Researcher: The binder covers a patch where a helical stretch lies beside a loop on a Mytilus adipocyte-like fatty acid-binding protein.

The target is: MATDEMKSKFEGKWKLYKNDNIDAFFSDVGVNFLVRKMIAAGSPTQTITINDDSVKIDVDAGFRKREDVVKLNVEEDKTTENGEPGKMMATYEDGKIKFVQTPNDPKSTVTTMIREREGEELVLVMIRHKNPEIVAKRWFKRL

The starting 65-residue minibinder is: MSKEELDKQLDEYIEFIKKKVKEGKATEKDLQELIQWAEKNMSDEEQLEKFVKKLLKIIEKMRKR

The predicted pose of the binder on its target:
């Protein structure tokens, strides 16, 4: 059952220990310099809770805490990272949790975030569709 | 305000927050206010990088019990 598989793979607490290309990613998002450096050098925890119809993502960076509940297979209105109105679609595909965020403004870029397992680790892959060379990755270890 | 004067004010602010962390009184809001102060008063990238290092140490201490 997909929910049981998602729980086994992703549910729990995860600690960030490595980034790739994360400053370029958030620069493209429009995040200011200080916050980008905090993101790049920080080691937040990510707590994932899986329900039958939703994924809850809690991120604790110490200076900022975010809680996000995203319904599976339902397109929802959701503000983007830079404050734009948009849509969010979350799916479970090929053993991966995939979030696609589509801004309402067609001139803005679609962002895809994929959570997948690599051995004992969780990897978050982040893609800006109009700048596909800007692929960021974040590696987490289970706490 | 001179770069040297800003560094001194930053150090004083950080020591104030560190004291609150030791006393168990520091909050997420205290960190947000410090970050906002830095964004408003600091423009030099080298200063900002030093600030980030100090702030991350404070965050680490707040997350340990």
């Amino acid at each position: 059952m997909a929910t049981d598989e998602m729980k086994s793979k992703f549910e729990g607490k995860w600690k960030l220990y490595k980034n790739d290309n994360i400053d370029a990613f958030f620069s493209d998002v429009g995040v200011n310099f200080l916050v980008r450096k905090m993101i790049a050098a920080g080691s937040p925890t990510q707590t994932i809770t899986i329900n039958d119809d939703s994924v809850k993502i809690d991120v604790d960076a110490g200076f900022r805490k975010r809680e996000d509940v995203v319904k599976l297979n339902v397109e929802e209105d959701k503000t983007t990272e830079n404050g734009e109105p948009g849509k969010m679609m979350a799916t479970y595909e090929d053993g991966k949790i995939k979030f696609v965020q589509t801004p309402n403004d067609p001139k803005s870029t679609v962002t895809t975030m994929i959570r997948e397992r690599e051995g004992e680790e969780l990897v978050l892959v982040m893609i800006r569709h109009k700048n596909p060379e800007i692929v960021a990755k974040r590696w987490f270890k289970r706490l | 305000m001179s770069k040297e004067e800003l560094d001194k004010q930053l150090d004083e602010y950080i020591e104030f927050i560190k004291k609150k962390v030791k006393e168990g009184k520091a909050t997420e809001k205290d960190l947000q206010e410090l970050i906002q102060w830095a964004e408003k008063n600091m423009s030099d990238e080298e200063q900002l990088e030093k600030f980030v290092k100090k702030l991350l140490k404070i965050i680490e201490k707040m997350r340990k019990r």

Modeller: The target's helix presents Phe33, Leu34, Lys37 and Met38, and its loop presents Phe63. The binder's second and third helices face them. Every structure and outcome here is computed rather than observed.

Researcher: Binder Ile35 rests against target Phe63. Would ordering I35L give me a better binder?

Modeller: No, a worse one is predicted, with no reliable placement on the target. Leucine is just as hydrophobic, so the position of the branch may matter.

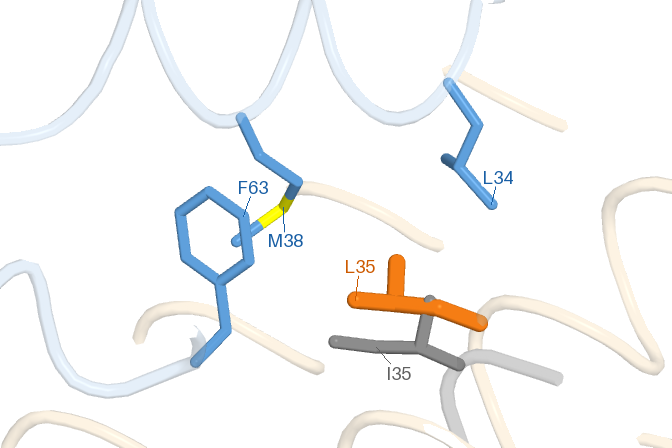
I35L near target Leu34, Met38 and Phe63, with the old side chain gray, the new one orange and target residues blue. In every panel, a dashed line is a polar contact in that particular model; only those that persist from model to model count as bonds in the text.

Researcher: Binder Glu39 hydrogen-bonds to target Asn32 and touches Leu34. Does E39W hurt or help?

Modeller: It hurts predicted binding, leaving no trustworthy bound structure. The bulky ring may not fit here.

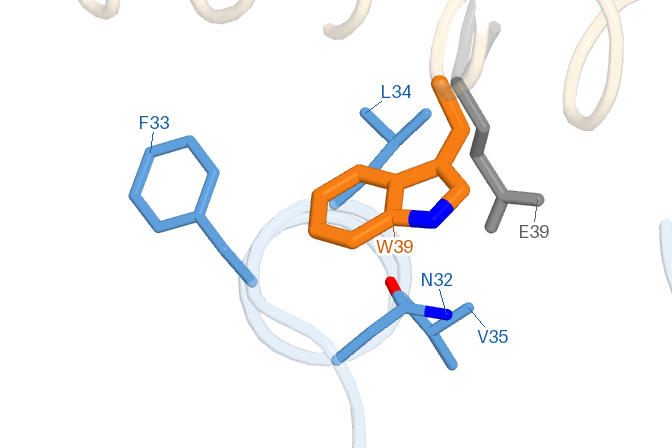
E39W near target Asn32 and Leu34.

Researcher: Binder Val52 meets target Lys37 and Met38, while binder Leu56 meets Met38 and Ala41. Would V52F+L56Y improve things?

Modeller: Probably not; predicted binding looks unchanged. Phe52 adds target Leu34, and Tyr56 hydrogen-bonds to the Met38 backbone and reaches Gly42 and Phe63. But binder Glu39 loses its hydrogen bond, and binder Phe51 and Leu55 lose contacts, so gains and losses may cancel.

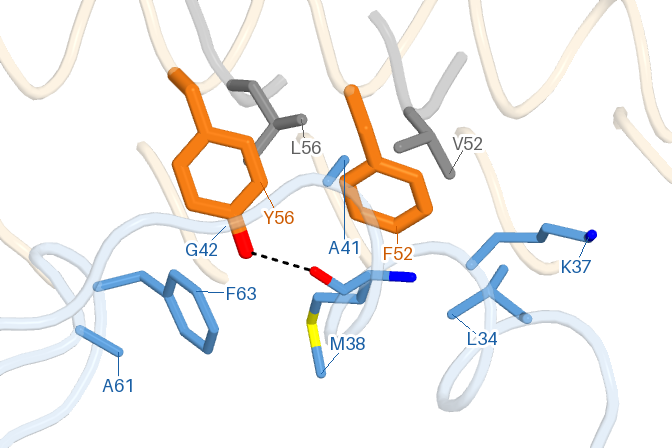
V52F+L56Y near target Lys37, Met38 and Phe63.

Researcher: Binder Leu55 lies against target Met38. How would affinity compare with only L55M changed?

Modeller: Higher affinity is predicted, so we keep it. Met55 touches the same residue, while binder Leu56 loses contact with it. The flexible chain may fit better, though the contacts don't establish why.

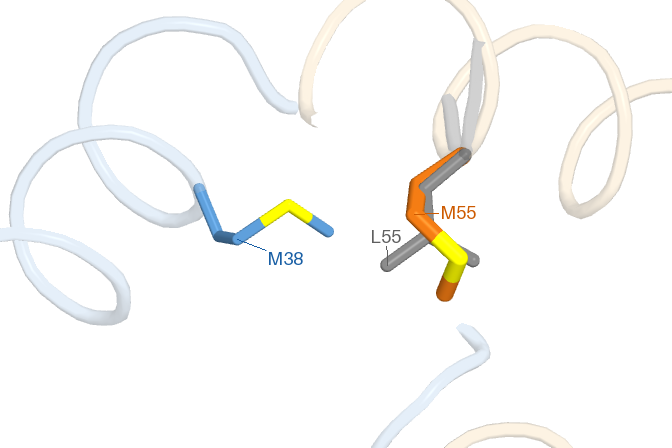
L55M beside target Met38.

Researcher: Back to binder Glu39, by target Asn32 and Leu34. Would E39M outcompete the best design so far?

Modeller: No, it is predicted to lose badly, with no dependable docking. Methionine cannot reproduce glutamate's hydrogen bond, which may matter in this version of the binder.

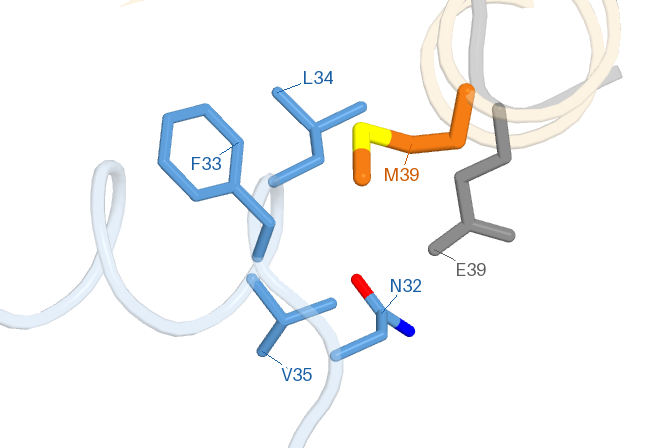
E39M laid onto the earlier design's pose, near target Asn32 and Leu34.

Researcher: Binder Glu28 touches target Phe63 and Arg64 and hydrogen-bonds to the Lys65 backbone. Is E28K worth ordering?

Modeller: No, it is predicted to be much worse, and its placement is uncertain. A positive charge beside target Arg64 and Lys65 is probably repelled.

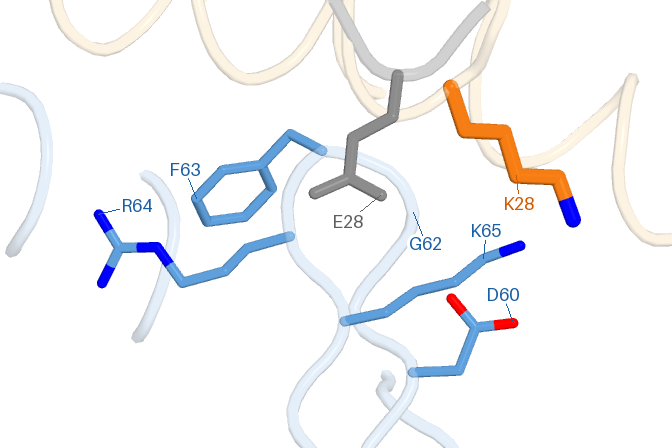
E28K laid onto the earlier design's pose, near target Arg64 and Lys65.

Researcher: Binder Glu49 only grazes target Lys37. Does E49D hurt or help?

Modeller: It helps in the prediction and is carried forward. Asp49 forms a salt bridge with Lys37, and binder Ile35 gains target Leu34. The shorter chain seems to position the same charge better.

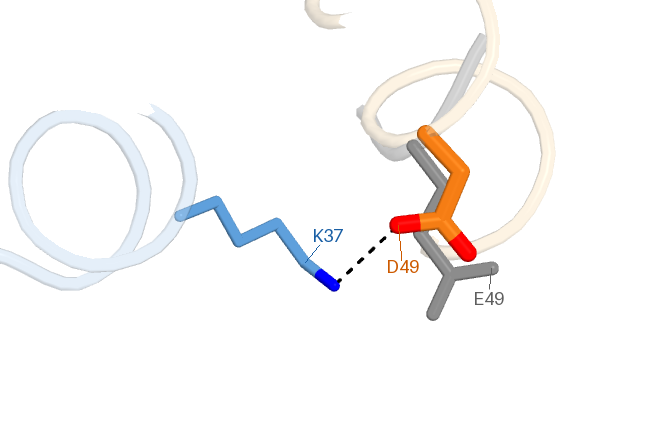
E49D beside target Lys37.

Researcher: Binder Ile59 sits against target Gly62 and Phe63. Would I59A make the binder better?

Modeller: Probably not; it models worse. Alanine touches both but presumably buries less surface, and binder Arg63 loses a hydrogen bond to the target's Ser43 backbone.

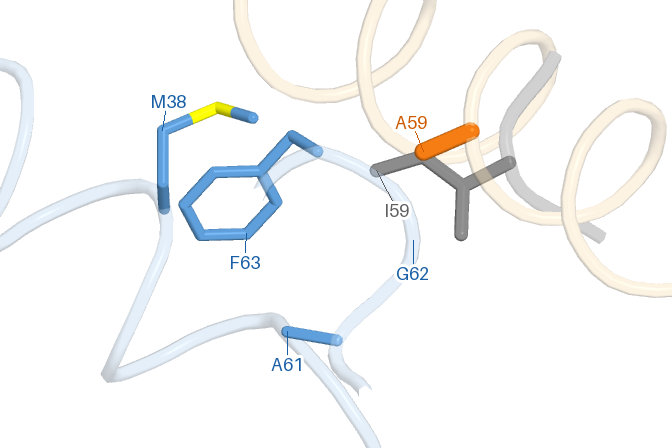
I59A near target Gly62 and Phe63.

Researcher: Binder Leu31 also leans on target Phe63. Imagine L31I: how would affinity compare?

Modeller: Far lower affinity is expected, and no convincing complex emerges. Branching nearer the backbone may spoil the fit to that ring or the binder's own helix.

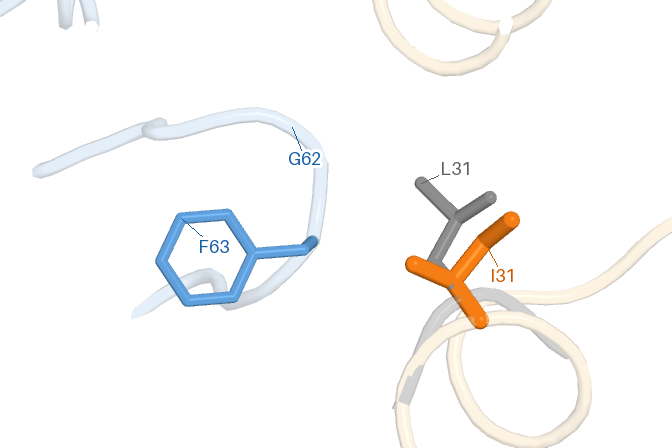
L31I near target Gly62 and Phe63.

Researcher: Binder Arg63 hydrogen-bonds to the backbones of target Ser43 and Asp60, but lies near the positive Lys15. Would R63L outcompete the best design so far?

Modeller: No, it would plausibly lose, by the prediction. Leucine touches only target Gly62, which binder Ile59 no longer reaches. The lost hydrogen bonds apparently outweigh any relief from repulsion.

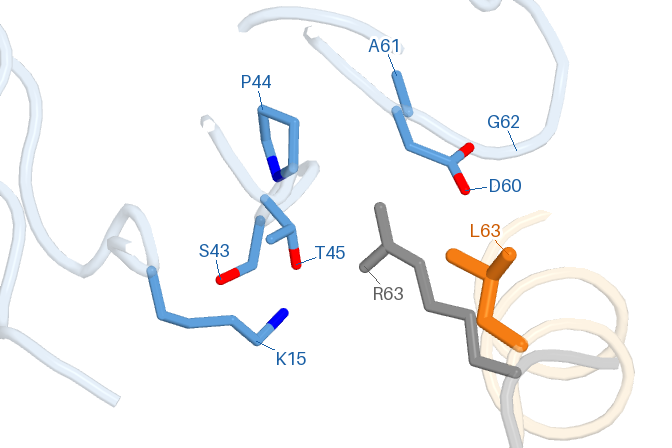
R63L near target Lys15, Ser43, Asp60 and Gly62.

Researcher: Binder Glu28 still meets target Phe63, Arg64 and Lys65. Would ordering E28Q get me something better?

Modeller: No, an equivalent binder is predicted, so glutamate stays. Glutamine keeps Phe63 and Arg64 but lets go of Lys65. Both the negative charge and that backbone hydrogen bond seem dispensable.

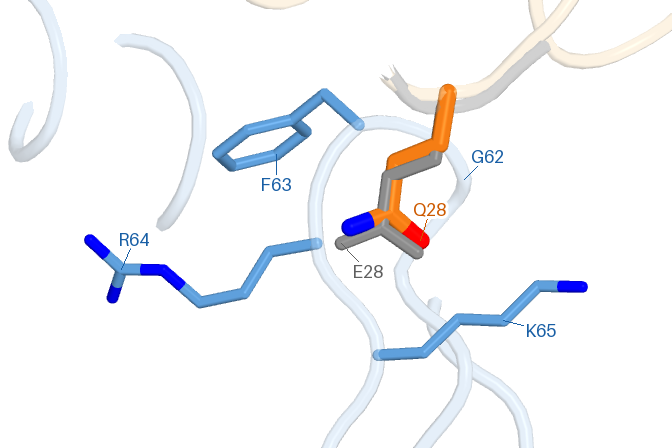
E28Q near target Phe63, Arg64 and Lys65.

Researcher: Binder Leu56 now touches just target Ala41. Does L56Y alone hurt or help?

Modeller: It helps predicted binding, giving the best design so far. Tyr56 lies against target Met38, Ala41 and Gly42 and hydrogen-bonds to the Met38 backbone, so ring and hydroxyl probably both contribute. Binder Arg63 trades its backbone hydrogen bonds for a salt bridge with target Asp60.

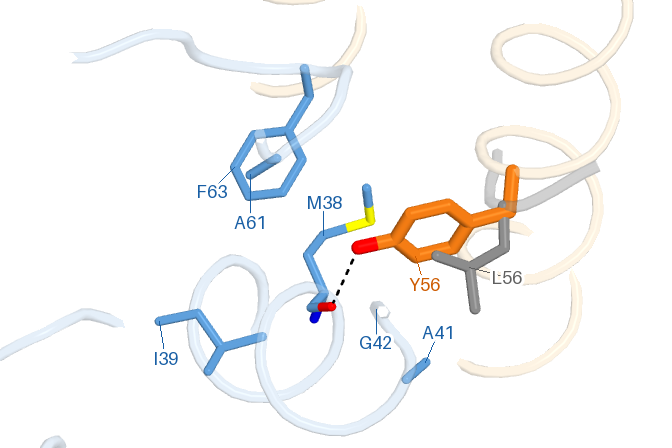
L56Y near target Met38, Ala41 and Gly42.

Researcher: Binder Glu39 touches target Asn32 and Leu34, hydrogen bond intact. Would E39M improve this version?

Modeller: Probably not; predicted binding looks unchanged, so it is left out. Methionine touches both without the hydrogen bond, while binder Glu45 gains target Lys37 and binder Leu48 gains Leu34. Perhaps Asp49 and Tyr56 now steady the binder enough to tolerate a mutation that modelled so poorly before.

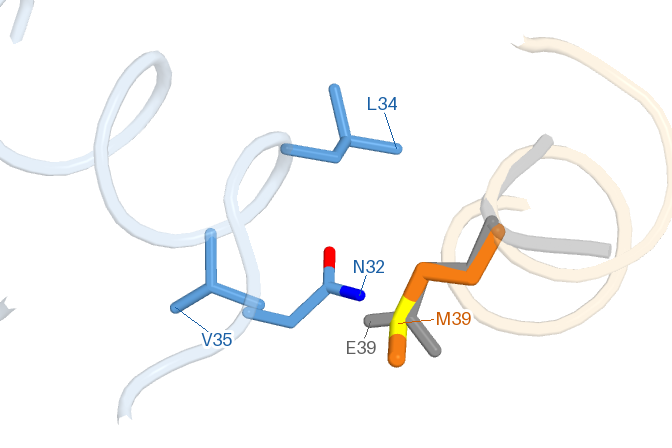
E39M near target Asn32, Leu34 and Val35.

Researcher: Binder Glu39 bonds to target Asn32, and binder Arg63 pairs with target Asp60. How would affinity compare with E39R+R63E?

Modeller: Much lower affinity is predicted, with no credible bound arrangement. Glu63 could repel Asp60, and Arg39 adds positive charge near an already basic helix, but neither can be singled out.

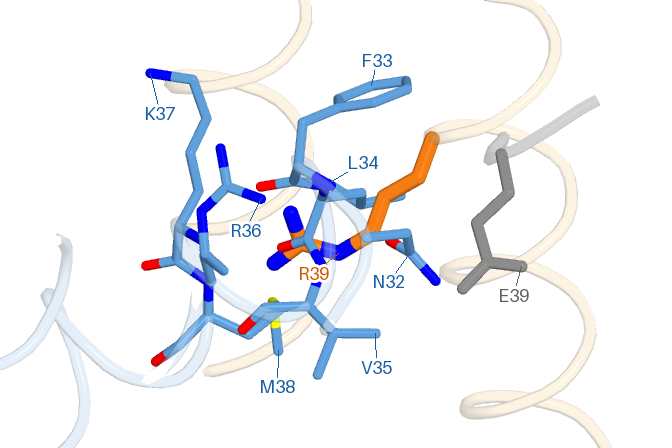
E39R laid onto the earlier design's pose, near target Asn32, Arg36 and Lys37.

Researcher: Binder Gln32 just brushes target Phe63. Would Q32V outcompete the best design so far?

Modeller: No, it is expected to lose. Valine hardly reaches Phe63 either, so the contacts don't explain this. Its lower preference for helices might.

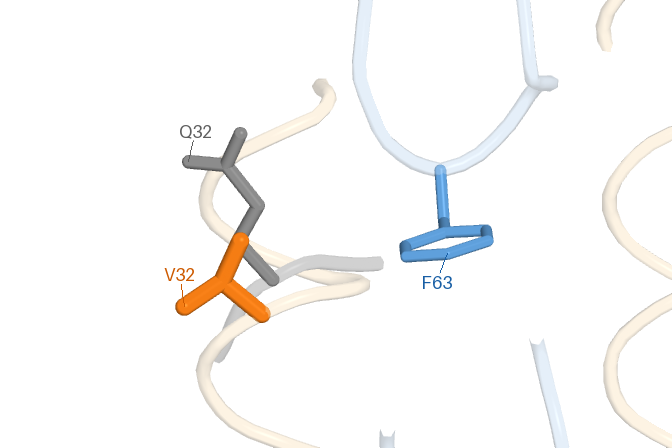
Q32V beside target Phe63.

Researcher: Binder Leu48 touches target Phe33 and Lys37, and binder Glu39 touches Asn32 and Leu34. Would ordering E39M+L48V give me a better binder?

Modeller: Yes, a better one is predicted, and both mutations stay. Met39 adds target Val35, Val48 adds Leu34, and binder Glu45 settles against Phe33 and Lys37. The smaller valine may let the helices approach more closely. E39M alone was neutral on this design, which points to L48V or the pairing.

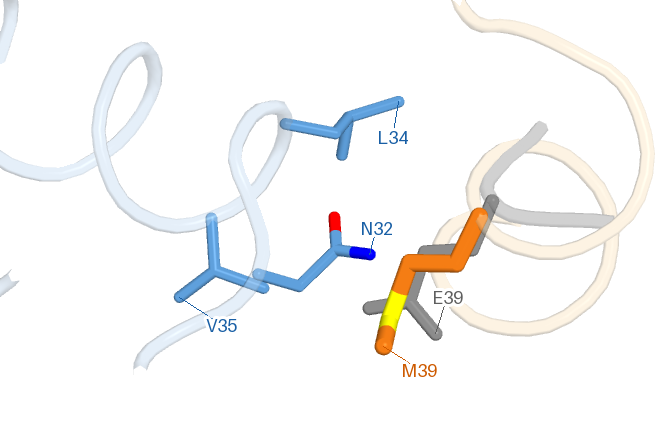
E39M near target Asn32, Leu34 and Val35.

Researcher: Which candidate is best overall?

Modeller: That one, carrying E39M+L48V+E49D+L55M+Y at 56 from L56Y. It is predicted to bind far better than the start, with a confidently modelled interface.

Its sequence is: MSKEELDKQLDEYIEFIKKKVKEGKATEKDLQELIQWAMKNMSDEEQVDKFVKKMYKIIEKMRKR

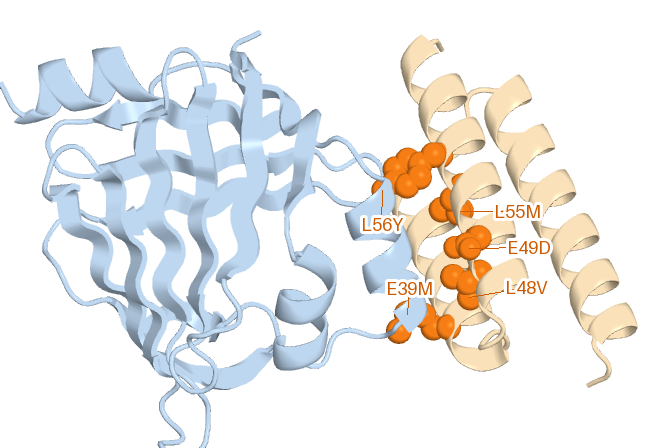
The final complex, with the target pale blue, the binder pale orange and the changed side chains as orange spheres.

Researcher: So what does this target want?

Modeller: The predictions favor closely fitted hydrophobic side chains. Around target Phe63, that means binder Leu31, Ile35 and Ile59. Along the target's helix, it means binder Met39 together with Val48, plus Phe51, Val52 and Met55, with Tyr56 offering both a ring and a hydrogen bond.

At the edges they favor binder Asp49 and Glu45 against target Lys37, and binder Arg63 against target Asp60. Binder position 28 takes glutamate or glutamine, and Gln32 is worth keeping; it ends up hydrogen-bonded to the target's Phe63 backbone.

They disfavor swapping leucine and isoleucine at binder positions 31 and 35, lysine at 28, valine at 32, tryptophan at 39, alanine at 59, leucine at 63, and reversing the charges at 39 and 63 together. Methionine at 39 looks safe only once the rest of the interface supports it.